The target is an AraC family transcriptional regulator from Ruminococcus, possibly only one domain of it. The site is a face of β-strands bearing aromatic and other hydrophobic side chains, bordered by loops and a helical tyrosine. The binder is a 63-residue helical miniprotein. Every structure and statement about binding here derives from computational prediction rather than measurement.

Target sequence: MFSGKDPENSLNAKENTMKIGVIGHNYTHGADFVMDYPKGPGCYLFLLVKSPARFLLNGKKLRLEKNTILFFTPHTACRYAAENGTYTDDWFYCNMTPEEELALRNEGMPFDTPMQTQNAAELSELIRKMAYEHYSAELMHSEIEHQYANILFMKIRREYTAGDHHSTLQLRDNNQQLTYLRMRIYQTPEQFGTVDSMLNFVSMSRSGLQHLYKKTFGVTVMTDVTCAKMQRAKELLSSTRLTVGEIAEQCGYGCTYSFLRQFKKNCGSTPSDFRKQGRVQVRMATSA

Starting binder: MEEEALERLAELIRKAEDPRDVHPAYREFPDKEAALELLRRLAEEEGNEFAAQLYEWFESLRQ

This is the structural model for those sequences.
Amino acid sequence: MFSGKDPENSLNAKENTMKIGVIGHNYTHGADFVMDYPKGPGCYLFLLVKSPARFLLNGKKLRLEKNTILFFTPHTACRYAAENGTYTDDWFYCNMTPEEELALRNEGMPFDTPMQTQNAAELSELIRKMAYEHYSAELMHSEIEHQYANILFMKIRREYTAGDHHSTLQLRDNNQQLTYLRMRIYQTPEQFGTVDSMLNFVSMSRSGLQHLYKKTFGVTVMTDVTCAKMQRAKELLSSTRLTVGEIAEQCGYGCTYSFLRQFKKNCGSTPSDFRKQGRVQVRMATSA
Amino acid sequence: MEEEALERLAELIRKAEDPRDVHPAYREFPDKEAALELLRRLAEEEGNEFAAQLYEWFESLRQ
């Protein structure tokens, strides 16, 4: 019996007509480089500009620092050149329907508007991956390229919509630190016995951490630590022959008694009873 | 006059260091069919990689 069932999603939930065209990663030119589209490029043109550049955009002169994103619509008149010395960018043509453009605009994608990015290396790596798939004959290369492009656009939209306020920029940095801390909590929960032990991973006060963590994730940081420890305990109960006391120690409990109370409270059964069921349940804490 | 314009486009393509050097000239070229055929021939007969990439892209825009 052939068992090659493909677990594809049932139907294409939306038709995607966006097409990535010619694409370049780390194109470097000398000081005499000039690109001139007096009637627009005739398709969409994405740039990640990696060197200082002079731009003329719909008649407006701009001097742009490195790490600037520009996404031109087909009719946007533009001219760009090196500011000093060499000019380097990542770039691609693409095409989309006017309805797709409008949807991206409504989702916060900046068209014809320069945006300096704090994530240029990450965005450039995505473009490099897109270029590899674009010129590849490997299975699913077009689909994979498209997914990298979607990720690229989502990261740009996230950064652009957050970039209007100084407090918003600080909040983004805090969110990254808090997200990294949360990841570490679920990876090695035994290392996090107190809020003080977490302050080495963030640039915030104790009260700042507790407040912003709950605001960001909807649960307290200690609730996540408990959840991560219970998750690890369930995994050890199901996948090893360790004693309950040994598991308590590996989850960072100073005594087995505290572990037993917390496991029963959080999981609804004793560790021994959980092991007898032979199941592993893994969850992240969620907001209430 | 069209033959002279095609030769100028061909020289632009041969000298290009970036496919984007070609795109504005193609966009302004009156006879798109002739320009596409030129791109195809430069790709196939001379091995010009930029012409190959641009031919595939511009052909896809027409369809």
């Amino acid at each position: 019996m052939f068992s090659g069932k493909d677990p594809e999603n049932s139907l294409n939930a939306k038709e995607n007509t966006m097409k990535i065209g010619v694409i370049g990663h780390n194109y470097t030119h000398g000081a005499d480089f000039v690109m001139d589209y007096p009637k627009g490029p005739g398709c969409y043109l994405f740039l990640l500009v990696k060197s200082p550049a002079r731009f003329l955009l719909n008649g407006k002169k701009l001097r742009l620092e490195k790490n600037t994103i520009l996404f031109f619509t087909p009719h946007t008149a533009c001219r760009y050149a090196a500011e000093n010395g060499t000019y380097t960018d990542d770039w691609f043509y693409c095409n989309m329907t006017p309805e797709e453009e409008l949807a991206l605009r409504n989702e916060g994608m900046p068209f014809d508007t320069p945006m300096q990015t704090q994530n240029a290396a990450e965005l450039s790596e995505l473009i490099r991956k897109m270029a590899y798939e674009h010129y590849s004959a490997e299975l699913m290369h077009s689909e994979i390229e498209h997914q990298y492009a979607n990720i690229l656009f989502m990261k740009i939209r996230r950064e652009y919509t957050a970039g209007d306020h100084h407090s918003t920029l600080q909040l983004r940095d805090n969110n990254q630190q808090l997200t990294y801390l949360r990841m570490r909590i679920y990876q090695t929960p035994e290392q996090f016995g107190t809020v003080d032990s977490m302050l080495n991973f963030v640039s915030m006060s104790r009260s700042g951490l507790q407040h912003l963590y709950k605001k960001t994730f909807g649960v307290t940081v200690m609730t996540d630590v408990t959840c991560a420890k219970m998750q690890r305990a369930k995994e050890l109960l199901s996948s090893t022959r360790l004693t309950v006391g040994e598991i308590a120690e590996q989850c960072g409990y100073g005594c087995t008694y505290s572990f037993l109370r917390q496991f029963k409270k959080n999981c609804g059964s004793t560790p021994s009873d959980f092991r007898k069921q032979g199941r592993v349940q893994v969850r992240m804490a969620t907001s209430a | 006059m069209e033959e002279e314009a095609l030769e100028r486009l061909a020289e632009l393509i041969r000298k290009a260091e970036d496919p984007r050097d070609v795109h504005p000239a193609y966009r302004e070229f009156p006879d798109k069919e002739a320009a596409l055929e030129l791109l195809r021939r430069l790709a196939e007969e001379e091995g010009n990689e930029f012409a190959a990439q641009l031919y595939e892209w511009f052909e896809s825009l027409r369809q």

The binder meets the site through helix 2, the loop preceding it, and helix 4. Each variant is built on and compared with the template, the best design up to that point.

## Variant 1: P19Q and E28D

Both substitutions lie in binder helix 2, where P19 rests against target V22, Y27 and W91, and E28 forms a salt bridge with target K39. The calculation strongly disfavors the variant, and the template stands. No reliable complex emerges. Exchanging a compact nonpolar ring for a polar chain could be responsible, as could shortening the acid.

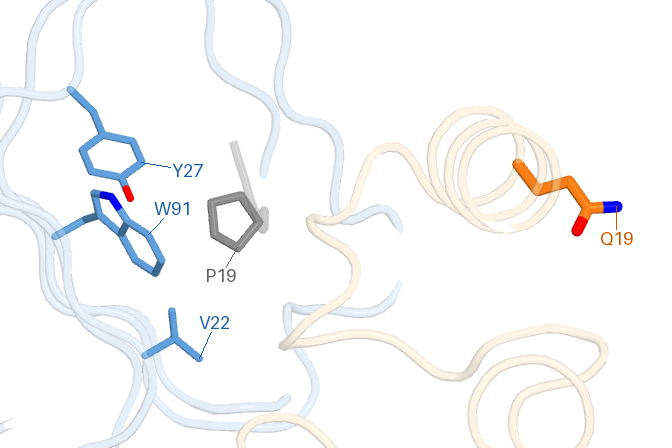
Binder P19Q, overlaid on the template pose near target V22, Y27 and W91, with the old side chain gray, the new one orange and target residues blue. Here and below, any dashes link polar atoms that lie close in one sampled model; the text goes by what most predictions agree on, which may be fewer bonds.

## Variant 2: E28D

Here the binder's partner for target K39 is shortened on its own. The substitution is predicted to be tolerated, without gain, and is not kept. D28 makes no persistent contact, while binder H23 gains a hydrogen bond to target Y93. The salt bridge appears dispensable, which points to P19Q as the liability in variant 1.

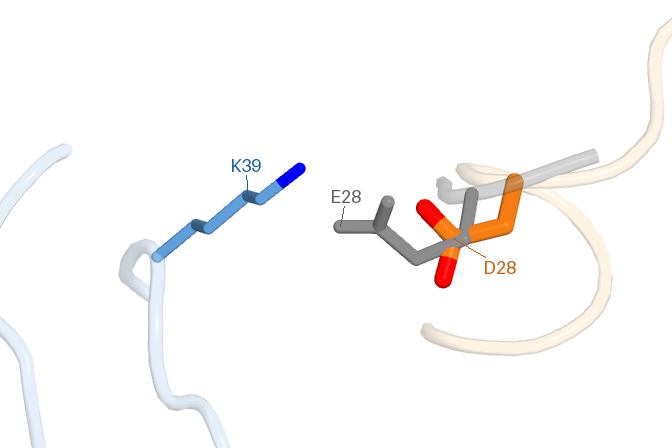
Binder E28D beside target K39.

## Variant 3: P24L, E28G and L61I

In the template, P24 lies against target Y37, E28 pairs with target K39, and L61 in helix 4 grazes target N95. By the model, this variant is about as likely to bind, so the template remains. L24 still meets only Y37, I61 settles against N95, and G28 loses the salt bridge. Neighboring contacts shift with little net effect.

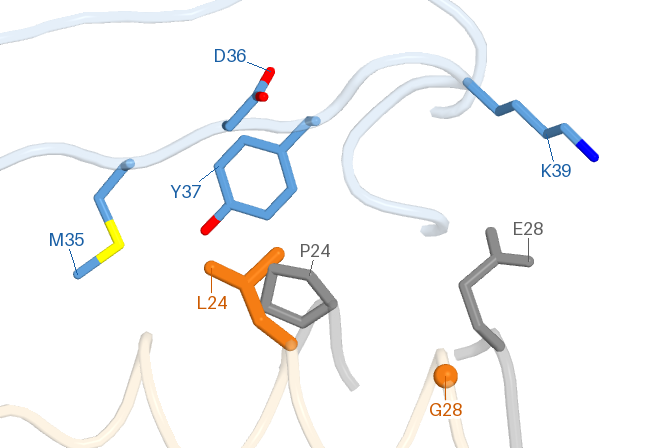
Binder P24L and E28G with target M35, D36, Y37 and K39.

## Variant 4: P24M

Methionine replaces the helix 2 proline that contacts target Y37. The calculation favors this variant, which becomes the template. M24 extends along target M35, D36 and Y37, while binder R27 now leans on target P41 and binder L54 on target V22. A long, flexible side chain probably covers surface that proline and branched leucine do not reach.

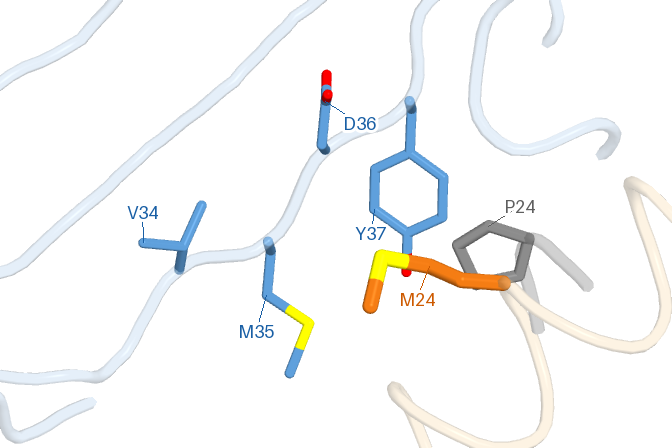
Binder P24M with target V34, M35, D36 and Y37.

## Variant 5: R20F

Binder R20, in helix 2, lies across target M35 and W91 and forms a salt bridge with target D89. Phenylalanine here is predicted to be severely damaging and is discarded. The binder has no dependable placement. Arginine presumably suits this spot because its aliphatic stem meets hydrophobic groups while its charged tip reaches the acid, which a rigid, neutral ring cannot reproduce.

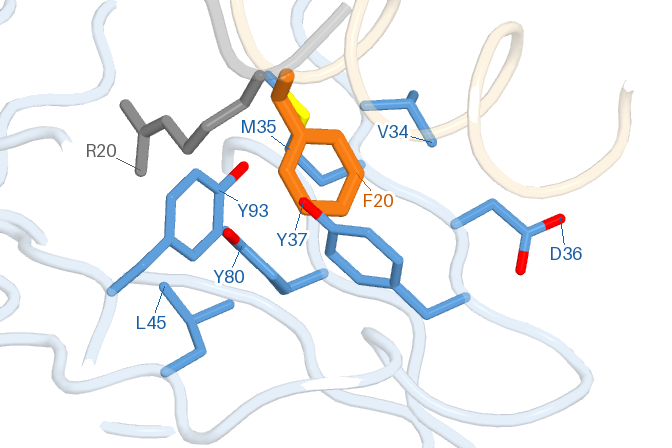
Binder R20F, overlaid on the template pose near target M35, Y37, Y80 and Y93.

## Variant 6: D18E, A52V and E56A

Binder loop residue D18 contacts target Y27, H29 and M35 and hydrogen-bonds to H29, whereas A52 and E56 in helix 4 make no lasting contact. The calculation is indifferent to the set, which is not retained. E18 preserves the hydrogen bond and the Y27 contact but leaves M35, and V52 and A56 stay off the target. Either acid seems able to serve H29.

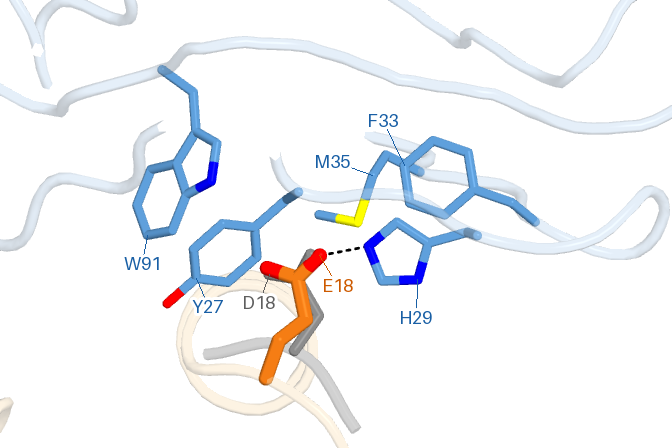
Binder D18E with target Y27, H29, F33, M35 and W91.

## Variant 7: D18Y, M24I and W57M

Binder D18 hydrogen-bonds to target H29, and M24 covers target M35 to Y37. W57, in helix 4, spreads over target K19, G21, V22, C43 and Y93 to N95. The model finds the variant far less likely to bind, leaving the template in place. No credible pose is obtained. Losing the broad indole is a plausible cause, but the other substitutions also alter contact residues and may contribute.

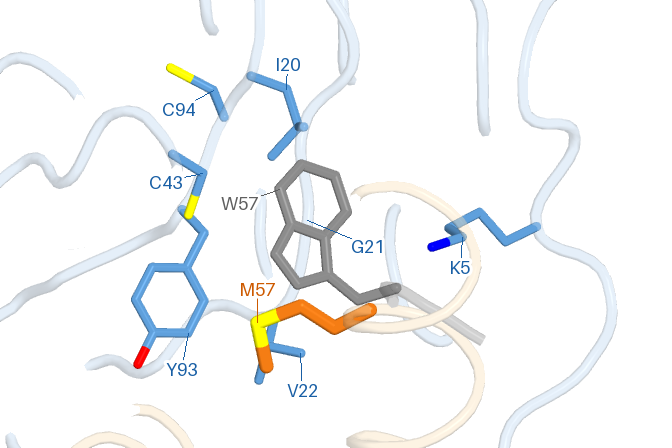
Binder W57M, overlaid on the template pose near target G21, V22, C43 and Y93.

## Variant 8: E17Q

E17, in the binder loop before helix 2, has no stable target contact. Its amide counterpart is predicted to be neutral and is not adopted. Q17 only brushes target H29, suggesting that the negative charge matters little at this peripheral position.

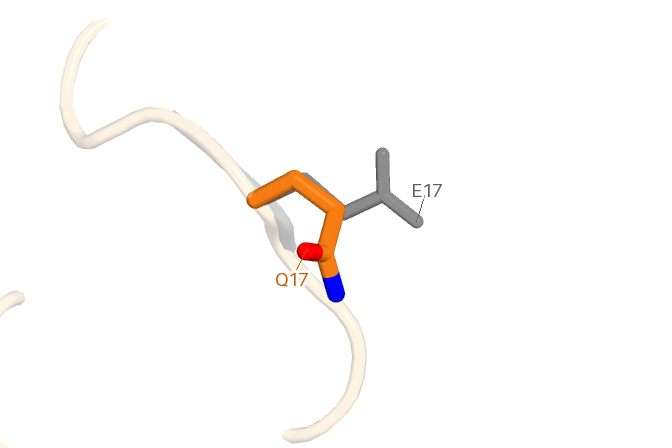
Binder E17Q, with no target residue near enough to draw.

## Variant 9: E17S and H23V

Binder E17 is free of the target, while H23 in helix 2 sits against target Y37 and Y93 and hydrogen-bonds to Y93 and the P41 backbone. This pair is disfavored by the calculation and dropped. V23 retains only nonpolar contact with Y93, S17 grazes target Y27, and binder W57 loses target K19. Valine's inability to hydrogen-bond through its side chain is the likelier explanation, although H23V is not tested alone.

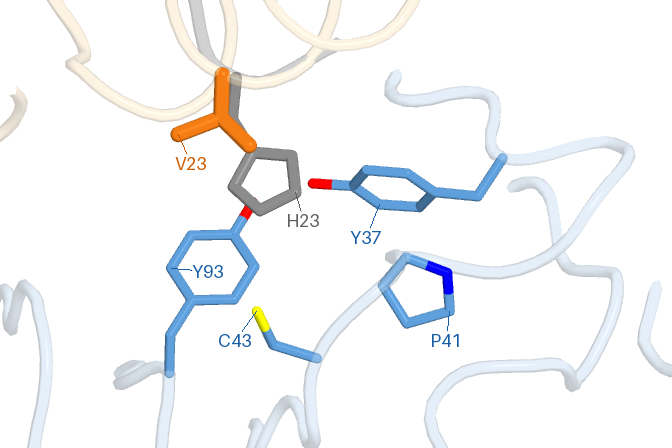
Binder H23V with target Y37, P41, C43 and Y93.

## Variant 10: E17T, R20Y and L61S

These substitutions affect the noncontacting binder E17, the R20 that pairs with target D89, and L61, which now rests on target N95. Together they are predicted to be highly damaging, and the template is unchanged. The complex cannot be placed with confidence. Given variant 5, another aromatic ring in place of R20 may suffice to explain this.

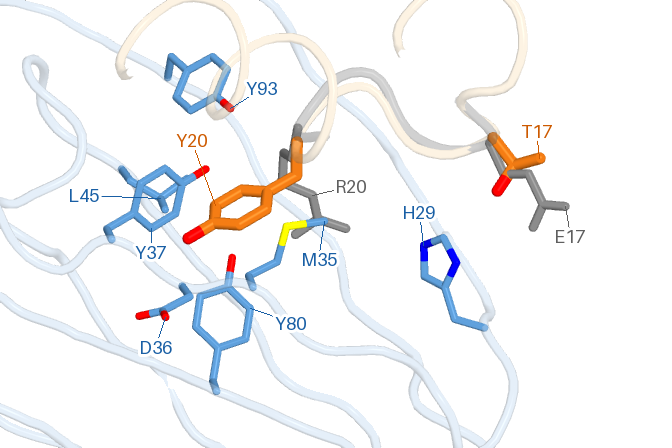
Binder R20Y and E17T, overlaid on the template pose near target H29, M35, Y37 and Y93.

## Variant 11: D21E and Q53M

Binder D21, in helix 2, lightly touches target M35, and Q53, in helix 4, contacts target Y135. By the model, the variant is more likely to bind, and both substitutions enter the template. E21 remains marginal, whereas M53 lies against both V22 and Y135 of the target, and binder W57 loses target N95. A nonpolar side chain plausibly fits better between valine and tyrosine, though a contribution from D21E cannot be excluded.

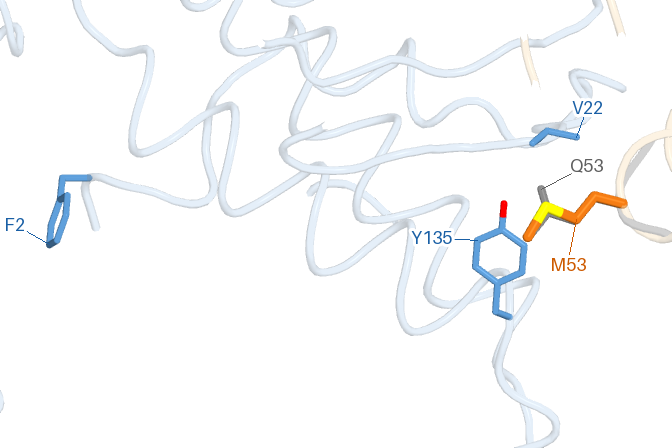
Binder Q53M with target F2, V22 and Y135.

## Variant 12: H23W, W57I and S60Q

Binder H23 contacts target Y37 and Y93 and bonds to the P41 backbone, W57 covers the strands around target G21, and S60 skims target K19. The calculation heavily disfavors the combination, which is set aside. No trustworthy pose results. Tryptophan may crowd the histidine's niche, and isoleucine may leave the strands uncovered, but the effects cannot be separated.

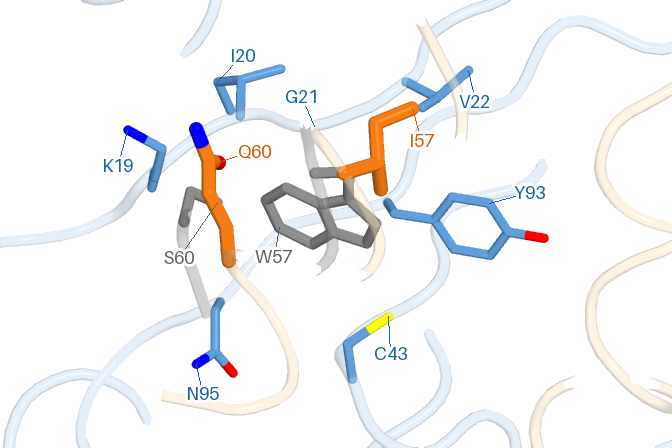
Binder W57I and S60Q, overlaid on the template pose near target K19, G21, V22 and Y93.

## Variant 13: E17M, R20M and E28I

Binder E17 and E28 now just reach target H29 and P38, respectively, while R20 contacts target M35, W91 and Y93 and pairs with D89. This variant is much less likely to bind, by the model, and is not carried forward. Its placement is unresolved. Methionine mimics the arginine stem without the charge, so the result is consistent with a need for the salt bridge, although R20M is not isolated.

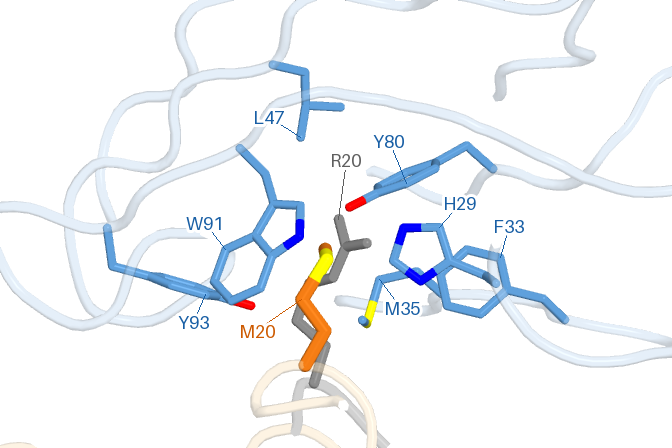
Binder R20M with target F33, M35, W91 and Y93.

## Variant 14: L9M, E17R and A35G

Binder L9 in helix 1 and A35 in helix 3 make no sustained target contact, and E17 grazes target H29. The set is predicted to be advantageous and becomes the template. M9 and G35 stay off the target, and R17 merely brushes H29. Elsewhere, binder D18 gains target F33 and binder W57 regains target N95. The substituted residues' own contacts do not explain the improvement, which may be indirect.

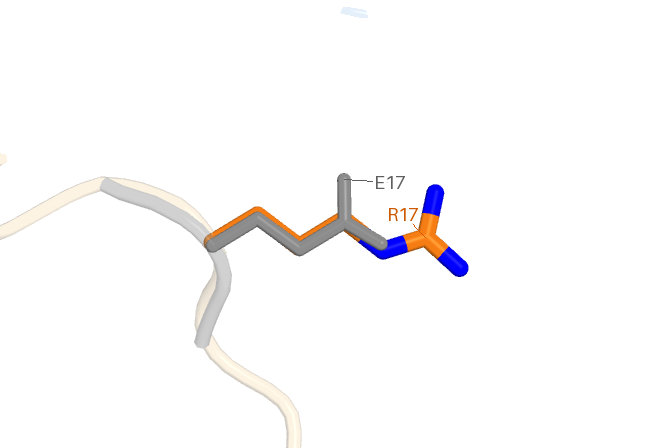
Binder E17R, with no target residue within drawing range.

## Variant 15: E2L and R27W

Binder E2, in helix 1, has no regular target contact. R27, in helix 2, lies along target P41 and G42 and hydrogen-bonds to the backbone of G40 and P41. The calculation disfavors the variant, so the template is retained. L2 makes no contact, and W27 keeps the packing and the G40 bond but loses the bond to P41. Arginine, with more hydrogen-bond donors, probably matches this loop's carbonyls better.

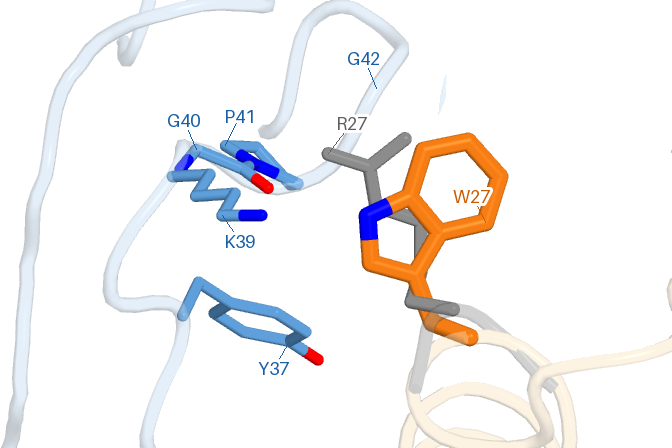
Binder R27W with target Y37 and K39 to G42.

## Variant 16: A5P, R27W and F29M

The binder arginine that bonds to the target loop is replaced alongside A5 in helix 1 and loop residue F29, neither of which engages the target. The model rates this variant less likely to bind, and it is not kept. W27 still lies on target P41 and G42 but forms no backbone hydrogen bond, and binder H23 loses a bond to target Y37. P5 and M29 remain off the target. R27W is the shared suspect in variants 15 and 16, though a proline could also disturb helix 1.

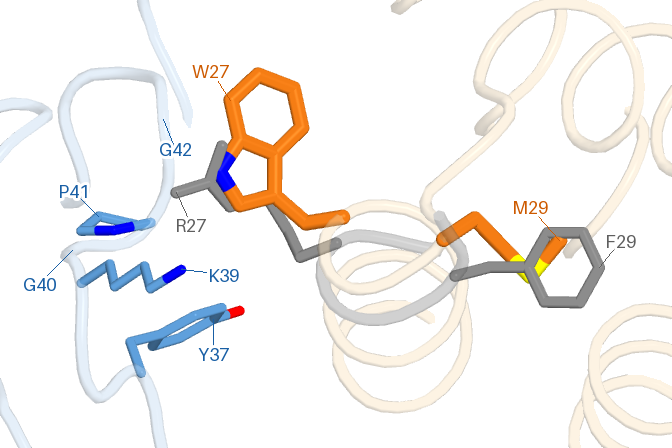
Binder R27W and F29M with target Y37 and K39 to G42.

## Final design and target preferences

The best design is variant 14, carrying L9M, E17R, D21E, P24M, A35G and Q53M. The calculation favors it greatly over the starting binder and models its interface with confidence.

Final binder: MEEEALERMAELIRKARDPREVHMAYREFPDKEAGLELLRRLAEEEGNEFAAMLYEWFESLRQ

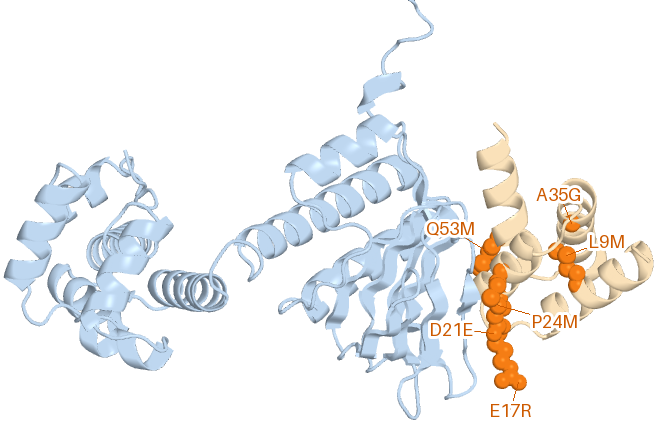
The final complex, with the target pale blue, the binder pale orange and side chains that differ from the start as orange spheres.

The predictions favor a binder that covers the hydrophobic strand face and hydrogen-bonds to its borders. In helix 2, they favor compact P19 against target V22, Y27 and W91, arginine at 20 to pair with target D89, and flexible methionine at 24 along target M35 and D36. With less certainty, they prefer the hydrogen-bonding side chains of binder H23, toward target Y37, Y93 and P41, and binder R27, toward the backbone of target G40 and P41. Either acid at binder position 18 can meet target H29.

In helix 4, the preferred residues are methionine at 53, between target V22 and Y135, and broad W57 over target G21 and Y93, although neither position is varied alone. Binder positions 17 and 28 appear permissive, and the salt bridge to target K39 seems optional. The predictions argue most clearly against an uncharged residue at binder position 20, and also against glutamine at 19, valine or tryptophan at 23, tryptophan at 27 and smaller side chains at 57.